# A nanobody interface with a mycobacterial NTF2 family protein

A tryptophan stands out at the site studied here, its broad indole ring lying near a glutamate and a histidine. It belongs to the target, a nuclear transport factor 2 (NTF2) family protein from Mycobacterium, and the binder is a 116-residue nanobody.

Target sequence: MSELLTDDMEFDLSDGNPDVPSIIGRDNVLDAVQTSVAGAKTVHQVHTPEFDLHGDEASVIWAVQERVVWDNGTSLTAFGHYHDRWVHVAGQWKISALRLTHLVMDFG

Starting nanobody: QVQLQESGGGLVQPGGSLRLSCAASGDISNVYLRGWYRQSPGKQRELVATITSGGTTNHVYSVKGRFTISRENAKNAWYLQMNSLKPEDTGVYYCHAQGIYRPDSWGQGTQVTVSS

Predicted complex (target, then binder):
């Protein structure tokens, strides 16, 4: 996973709370995701990518359905989109930015 | 339910210090970001500082070098040490907890007044 992310990757979570700053940096993003799903079983289904490719950059939008069930019995089912920016660096495509947006969040 | 409660606010002279504490009740084990915000009279609430579950801190420019956010791993608590306080720091301070896949939580606020 870390090889797919740029060192200075941005993860934008402001859709849920516009005051929350983006998470900057690959290691910080990976830590936030790991913490958020620690002790959980997860299913992420992504569908129907829409691509906009311009040279060494691409924008990609994925429809996503998320299911997260934590060890304490709480859960989330959510529907939304991943909004990716990819960059071509040294012969390899990497994610330089990700924005998560939700249409529905159903907590159990 | 997660509930957050601030303490440690009060009246202090310019140049003084205060230490704010945020205590959480309930399960915050999957919170990736803990923070402090403030709201001055007539202004929008603004970010002051954050700390990640991994210990990485961020402080806004206006408080950098004067305020320090910290947390205790064994407790559901985090802190804001405020040194060299200025009248501009006056406001209601709120603690905040944020998850990717959980609703965020806010405290009720604690007043900090910096005045001669």
């Amino acid at each position: 996973m870390s090889e797919l992310l740029t060192d200075d990757m941005e993860f934008d979570l402001s859709d849920g709370n516009p005051d929350v700053p983006s998470i900057i940096g690959r290691d910080n993003v990976l830590d936030a995701v790991q913490t958020s799903v620690a002790g959980a079983k997860t299913v992420h289904q992504v569908h129907t990518p829409e691509f906009d490719l311009h040279g060494d950059e691409a924008s990609v939008i994925w429809a996503v359905q998320e299911r997260v069930v934590w060890d304490n019995g709480t859960s989330l089912t959510a529907f939304g989109h991943y909004h990716d920016r990819w960059v071509h660096v040294a012969g390899q495509w990497k994610i330089s930015a990700l924005r998560l947006t939700h249409l529905v969040m159903d907590f159990g | 339910q997660v509930q957050l409660q601030e303490s440690g606010g009060g009246l202090v002279q310019p140049g003084g210090s205060l230490r704010l504490s945020c205590a959480a009740s309930g399960d915050i084990s999957n919170v990736y970001l803990r923070g402090w915000y403030r709201q001055s009279p007539g202004k929008q609430r603004e970010l002051v500082a954050t700390i990640t579950s991994g210990g990485t801190t961020n402080h806004v420019y206006s408080v950098k070098g004067r305020f320090t956010i910290s947390r205790e791993n064994a407790k559901n608590a985090w802190y804001l040490q405020m040194n060299s306080l200025k009248p501009e720091d006056t406001g209601v301070y709120y603690c905040h907890a944020q998850g990717i896949y959980r609703p965020d939580s806010w405290g009720q606020g604690t007043q900090v007044t910096v005045s001669s």

All structures and binding outcomes below are computed predictions, with no affinity measurements behind them. Numbering runs sequentially along each chain, without an antibody numbering scheme.

The tryptophan is the target's Trp70, which forms a pocket with His44, Glu66 and Leu76. A neighbouring helix carries Asn28, Asp31, Ala32, Thr35 and Ser36, while loops supply Leu13, Asn17, Val20, Pro21 and Ile23. Initially, the nanobody's CDR1 and CDR2 loops lie along the helix, and CDR3 reaches into the pocket. Every swap is made in the nanobody, on the best design so far, and is judged against that design.

## The helix face and the Trp70 pocket

The first trial makes Tyr32→Ile in CDR1, and computed binding goes up. Tyrosine rests against the target's Leu13, Ile23 and Ala32; isoleucine keeps these partners and adds Thr35. Nearby, the binder's Leu33 meets the target's Pro21. A compact, branched side chain probably fits this largely nonpolar patch better than a phenol ring. Ile32 is carried forward.

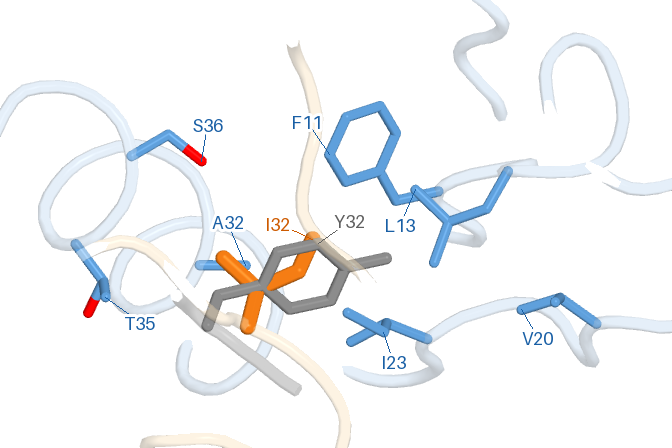
Tyr32→Ile, with the old side chain in gray, the new one in orange, and target residues including Leu13, Ile23 and Ala32 in blue. Dashes in these pictures mark polar contacts in a single prediction; the text goes by what most predictions agree on, which may be fewer bonds.

Ile32→Gly together with Ser53→Gly in CDR2 is predicted to weaken binding. Gly32 no longer reaches the target's Leu13 or Ile23, and Gly53 lacks the hydroxyl with which serine hydrogen-bonds to the target's Asp31. Either loss could be responsible, and neither swap is kept.

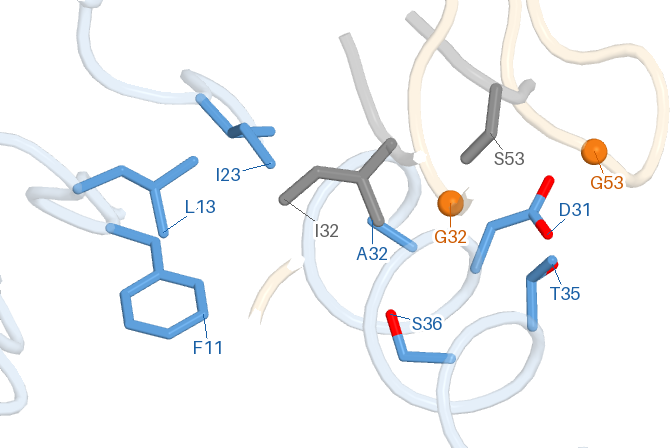
Ile32→Gly and Ser53→Gly near the target's Leu13, Ile23, Asp31 and Thr35.

With Tyr101→Trp in CDR3, computed binding stays about level. Tyrosine lies against the target's Ser36, Trp70, Leu76 and His102 and hydrogen-bonds to Glu66. Tryptophan preserves that bond and gives up His102 while reaching Val37, Val68, Met105 and Phe107. The pocket seems to accept either hydrogen-bonding aromatic, but the wider contact brings no predicted gain, so tyrosine stays.

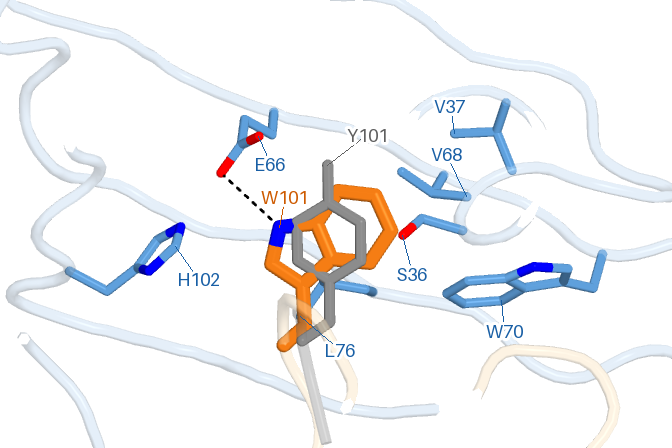
Tyr101→Trp among the target's Glu66, Val68, Trp70 and Leu76.

For Thr52→Tyr in CDR2 with Arg102→Leu in CDR3, the predicted effect is negative. Threonine only grazes the target's Ile23 and Asn28, and tyrosine merely brushes Asn28. Leucine loses arginine's faint contact with the target's Trp70 and Thr74. The binder's Ile32 also slips off the target's Ile23, which may matter more than these marginal contacts. The pair is discarded.

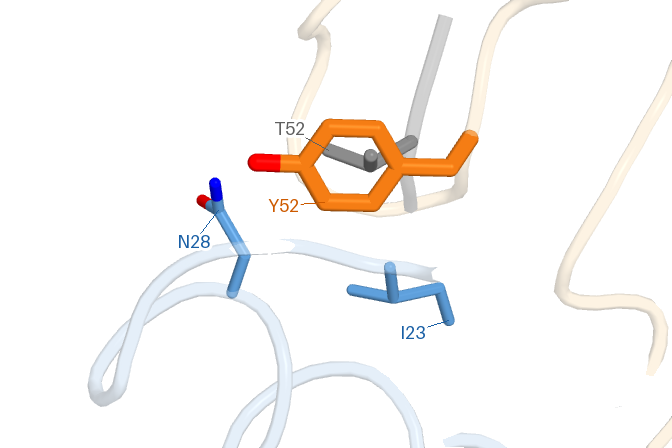
Thr52→Tyr beside the target's Ile23 and Asn28.

## Around the target's Asn17, Asn28 and Asp31

Gly54→Ala in CDR2, combined with Gln98→Ala in CDR3, is predicted to strengthen binding. Ala54 retains glycine's backbone hydrogen bond to the target's Asp31 and sets a methyl group against that residue. Ala98 largely withdraws from the target's Val20, which the binder's His96 now contacts, and the binder's Thr52 gains a hydrogen bond to the target's Asn28. A snugger CDR2 is a plausible cause, although the swaps cannot be credited separately. Both are kept.

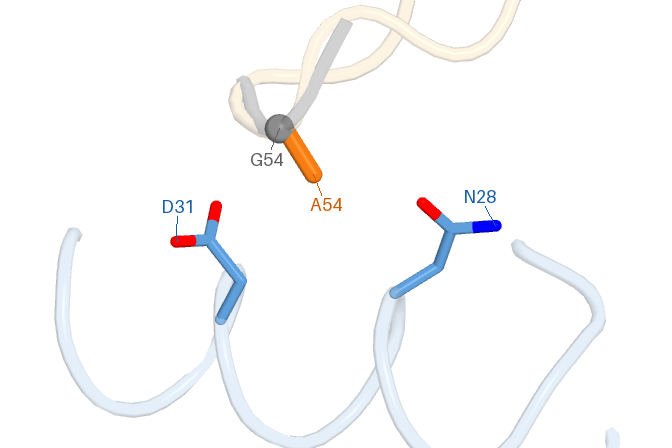
Gly54→Ala next to the target's Asn28 and Asp31.

Arg102→Leu with Asp104→Ser leaves computed binding essentially unchanged. Arginine has no stable partner here, and leucine only skims the target's Asn17. Serine replaces aspartate's hydrogen bond to Asn17 and also bonds to it through the backbone, suggesting that this contact needs no negative charge. The best design so far stands.

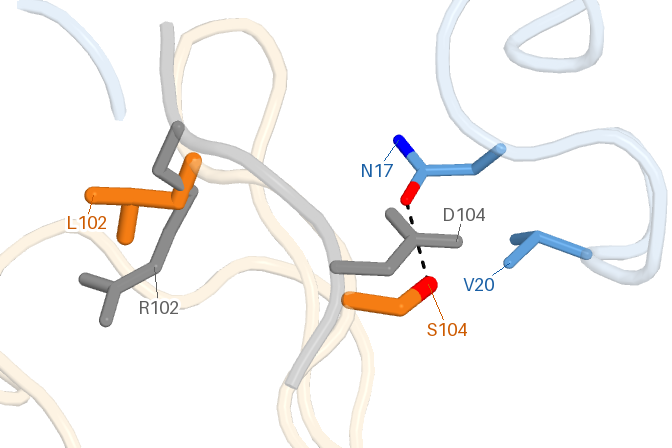
Asp104→Ser and Arg102→Leu with the target's Asn17 and Val20.

Computed binding goes down sharply with Ser53→Thr and Thr56→Ile, both in CDR2. Threonine has a hydroxyl, yet fails to reproduce serine's hydrogen bond to the target's Asp31, and isoleucine cannot make Thr56's bond to the target's Asn28. The binder's Thr52 and Ala54 lose their hydrogen bonds too. These modest chemical changes appear to unseat the loop's whole polar network, and both are dropped.

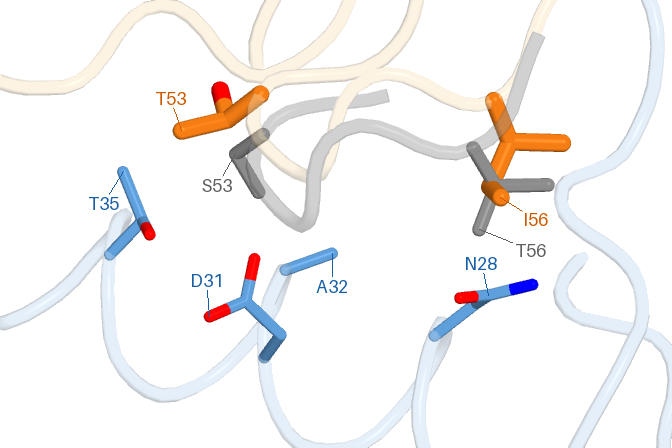
Ser53→Thr and Thr56→Ile facing the target's Asn28, Asp31 and Thr35.

The predicted effect of Ala54→Tyr alone is negative. The ring spreads over the target's Asp27, Asn28 and Asp31, but alanine's backbone hydrogen bond to Asp31 disappears, and the binder's Ser53 leaves the target's Thr35. The extra bulk probably holds the loop away from the helix, so alanine remains.

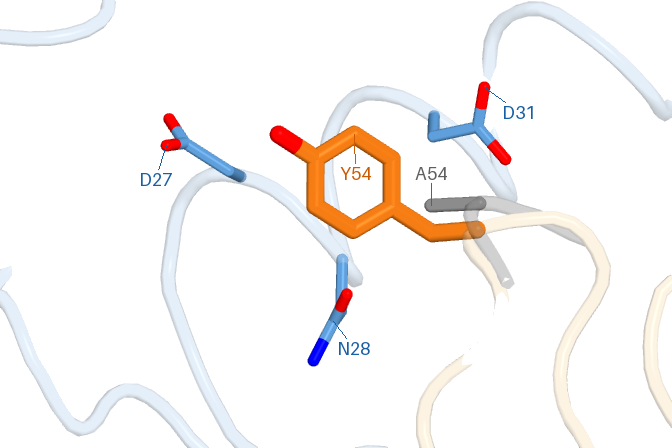
Ala54→Tyr against the target's Asp27, Asn28 and Asp31.

Restoring two starting residues, through Ile32→Tyr and Ala54→Gly, is predicted to weaken binding. Glycine keeps the backbone bond to the target's Asp31 but loses the methyl contact, and the binder's Thr52 releases the target's Asn28. Tyrosine touches the same target residues as isoleucine, including Thr35, so isoleucine's earlier advantage probably reflects shape more than reach. Neither reversal is kept.

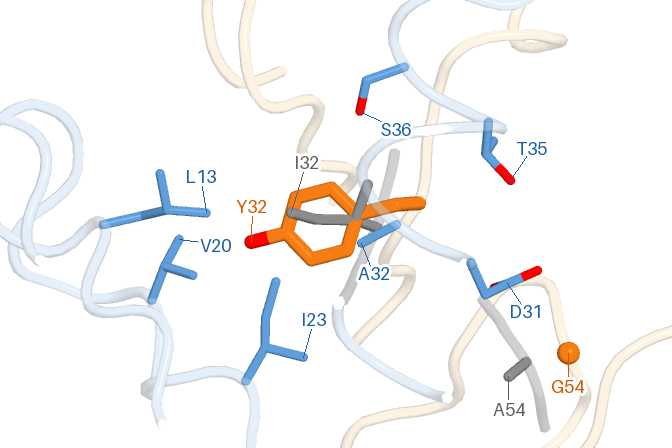
Ile32→Tyr and Ala54→Gly near the target's Leu13, Ile23, Asp31 and Ala32.

## The Pro21 loop and the helix-facing contacts

Ser29→Leu with Leu33→Gly, both in CDR1, has a strongly negative predicted effect. Beforehand, Ser29 lightly touches the target's Thr35 and Leu33 rests on the target's Pro21. Afterwards the nanobody cannot be placed reliably, so no new contacts can be read. Losing leucine's nonpolar support may destabilize the loop or the interface, but the swap at 29 could also contribute. Both are set aside.

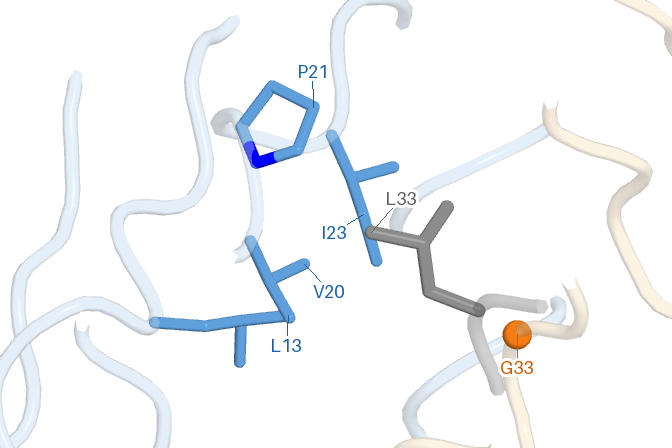
Leu33→Gly with the target's Leu13, Val20, Pro21 and Ile23.

Ser53→Arg and Tyr101→Arg together are predicted to weaken binding greatly. Each arginine forms a salt bridge, Arg53 with the target's Asp31 and Arg101 with its Glu66. However, position 101 loses its aromatic contact with the target's Trp70, and the binder's Ala54 comes away from Asp31. Charge pairing apparently cannot repay the loss of close fit and the cost of stripping water from charged groups. The pair is not retained.

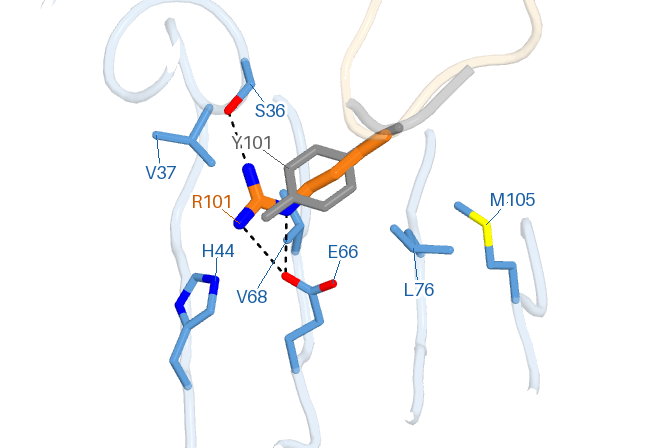
Tyr101→Arg among the target's Ser36, His44, Glu66 and Leu76.

When Ile32→Tyr is paired with Arg102→Glu, computed binding goes down. Neither arginine nor glutamate holds a lasting contact at 102, while tyrosine again shares isoleucine's partners. Elsewhere, the binder's Thr52 loses the target's Asn28, and its Ile100 loses the target's Phe11. The result agrees with a preference for isoleucine at 32, though glutamate may share the cost. The best design so far is unchanged.

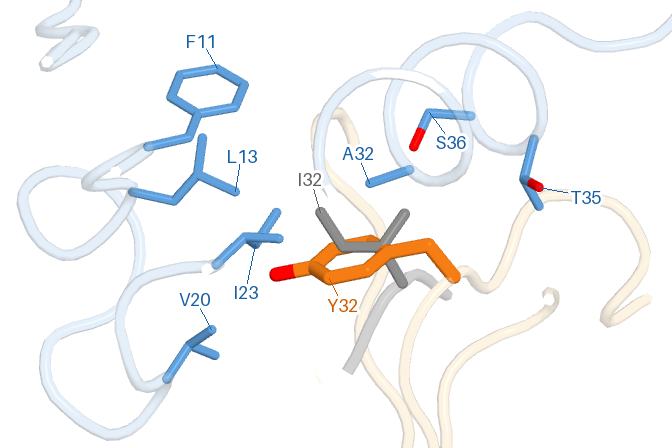
Ile32→Tyr amid the target's Phe11, Leu13, Ile23 and Ala32.

The predicted effect of Ser29→His with Ala54→Val is negative. Histidine, like serine, scarcely meets the target's Thr35. Valine contacts the target's Asn28 and Asp31 but forfeits the backbone hydrogen bond, and the binder's Ser53 loses both Asp31 and Thr35. The resemblance to Ala54→Tyr suggests that there is little room beyond a methyl group. Both swaps are dropped.

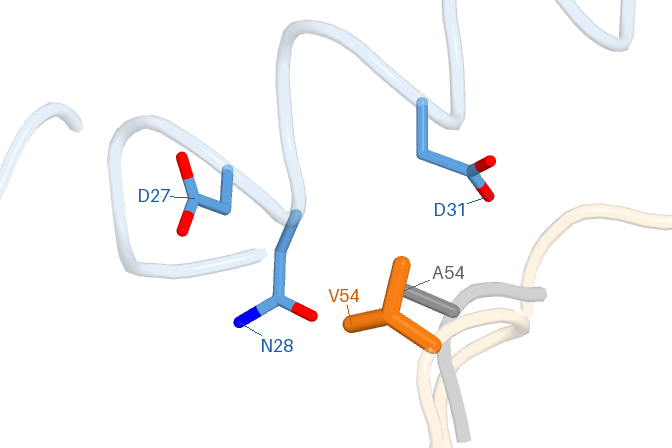
Ala54→Val beside the target's Asp27, Asn28 and Asp31.

Under Thr50→Asp and Ser53→Tyr in CDR2, computed binding goes down steeply. Aspartate retains little of threonine's contact with the target's Pro21, a nonpolar ring with nothing to offer a charge. Tyr53 still leans on the target's Thr35, but neither it nor Ala54 now hydrogen-bonds to Asp31. Both disruptions may contribute, and the pair is discarded.

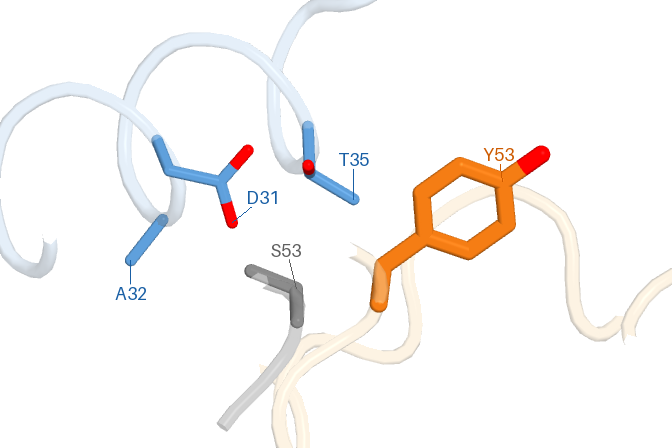
Ser53→Tyr at the target's Asp31, Ala32 and Thr35.

## The rim near the target's Phe107 and Asn17

Gly99→Met with Arg102→Leu, both in CDR3, is predicted to strengthen binding. Leucine settles against the target's Phe107, a suitable nonpolar partner, whereas arginine has no persistent contact. The binder's Asn30 also gains hydrogen bonds to the target backbone at Thr35, Ser36 and Ala38. Methionine, like glycine, finds no steady partner, but may shape the loop: Leu102 brings no gain in its earlier pairings, where it misses Phe107. Both swaps are carried forward, with the credit undivided.

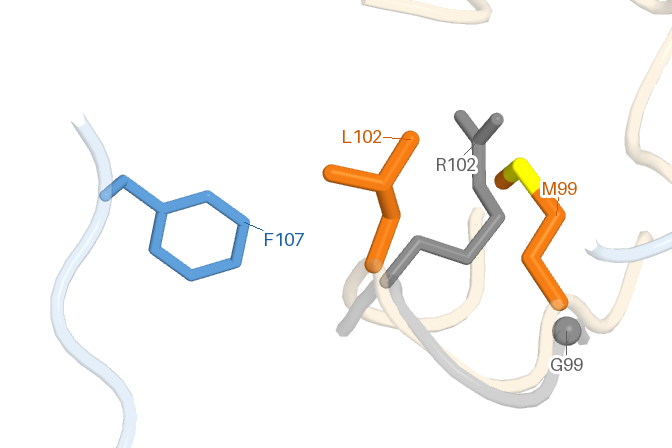
Arg102→Leu and Gly99→Met with the target's Phe107.

With Thr56→Tyr and Asp104→Leu, the predicted effect is negative. Tyrosine stays against the target's Asn28 and leucine lies against its Asn17, but the hydrogen bond at each position is lost. These amides probably favor a well-placed polar partner over simple contact, and neither swap is kept.

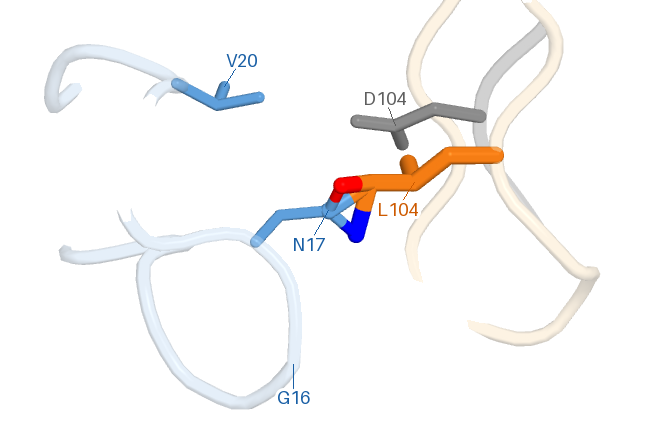
Asp104→Leu near the target's Gly16, Asn17 and Val20.

## The assembled interface

The best design overall carries Tyr32→Ile, Gly54→Ala, Gln98→Ala, Gly99→Met and Arg102→Leu. Its computed binding is far stronger than that of the starting nanobody, and its interface is modelled with confidence.

Final nanobody: QVQLQESGGGLVQPGGSLRLSCAASGDISNVILRGWYRQSPGKQRELVATITSAGTTNHVYSVKGRFTISRENAKNAWYLQMNSLKPEDTGVYYCHAAMIYLPDSWGQGTQVTVSS

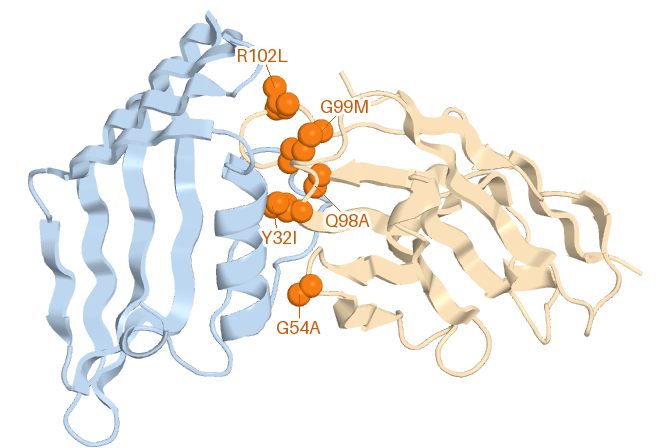
The whole final complex, with the target in pale blue, the binder in pale orange, and side chains that differ from the start as orange spheres.

## What the target asks of a binder

The predictions favor nonpolar side chains of fitting shape over the target's hydrophobic patches. The clearest case is isoleucine at binder position 32, against the target's Leu13, Ile23 and Ala32. The binder's Leu33 and Thr50 cover the target's Pro21, and Leu102, in the company of Met99, reaches its Phe107. The Trp70 pocket suits an aromatic residue at 101 that can hydrogen-bond to the target's Glu66, with tyrosine and tryptophan about equal.

Along the target's Asn28 and Asp31, the predictions favor a compact CDR2: threonine at 52 and 56, serine at 53, and a residue at 54 small enough to keep its backbone hydrogen bond, alanine in the best design. The binder's Asn30 holds the target backbone at the helix end, and aspartate or serine at 104 can engage the target's Asn17. Much of this evidence comes from paired swaps, so individual assignments remain inferences.

The changes to avoid, on these predictions, are added bulk at 53 or 54, glycine in place of the nonpolar side chains at 32 or 33, lost hydrogen bonds to the target's asparagines, and salt bridges gained at the expense of fit.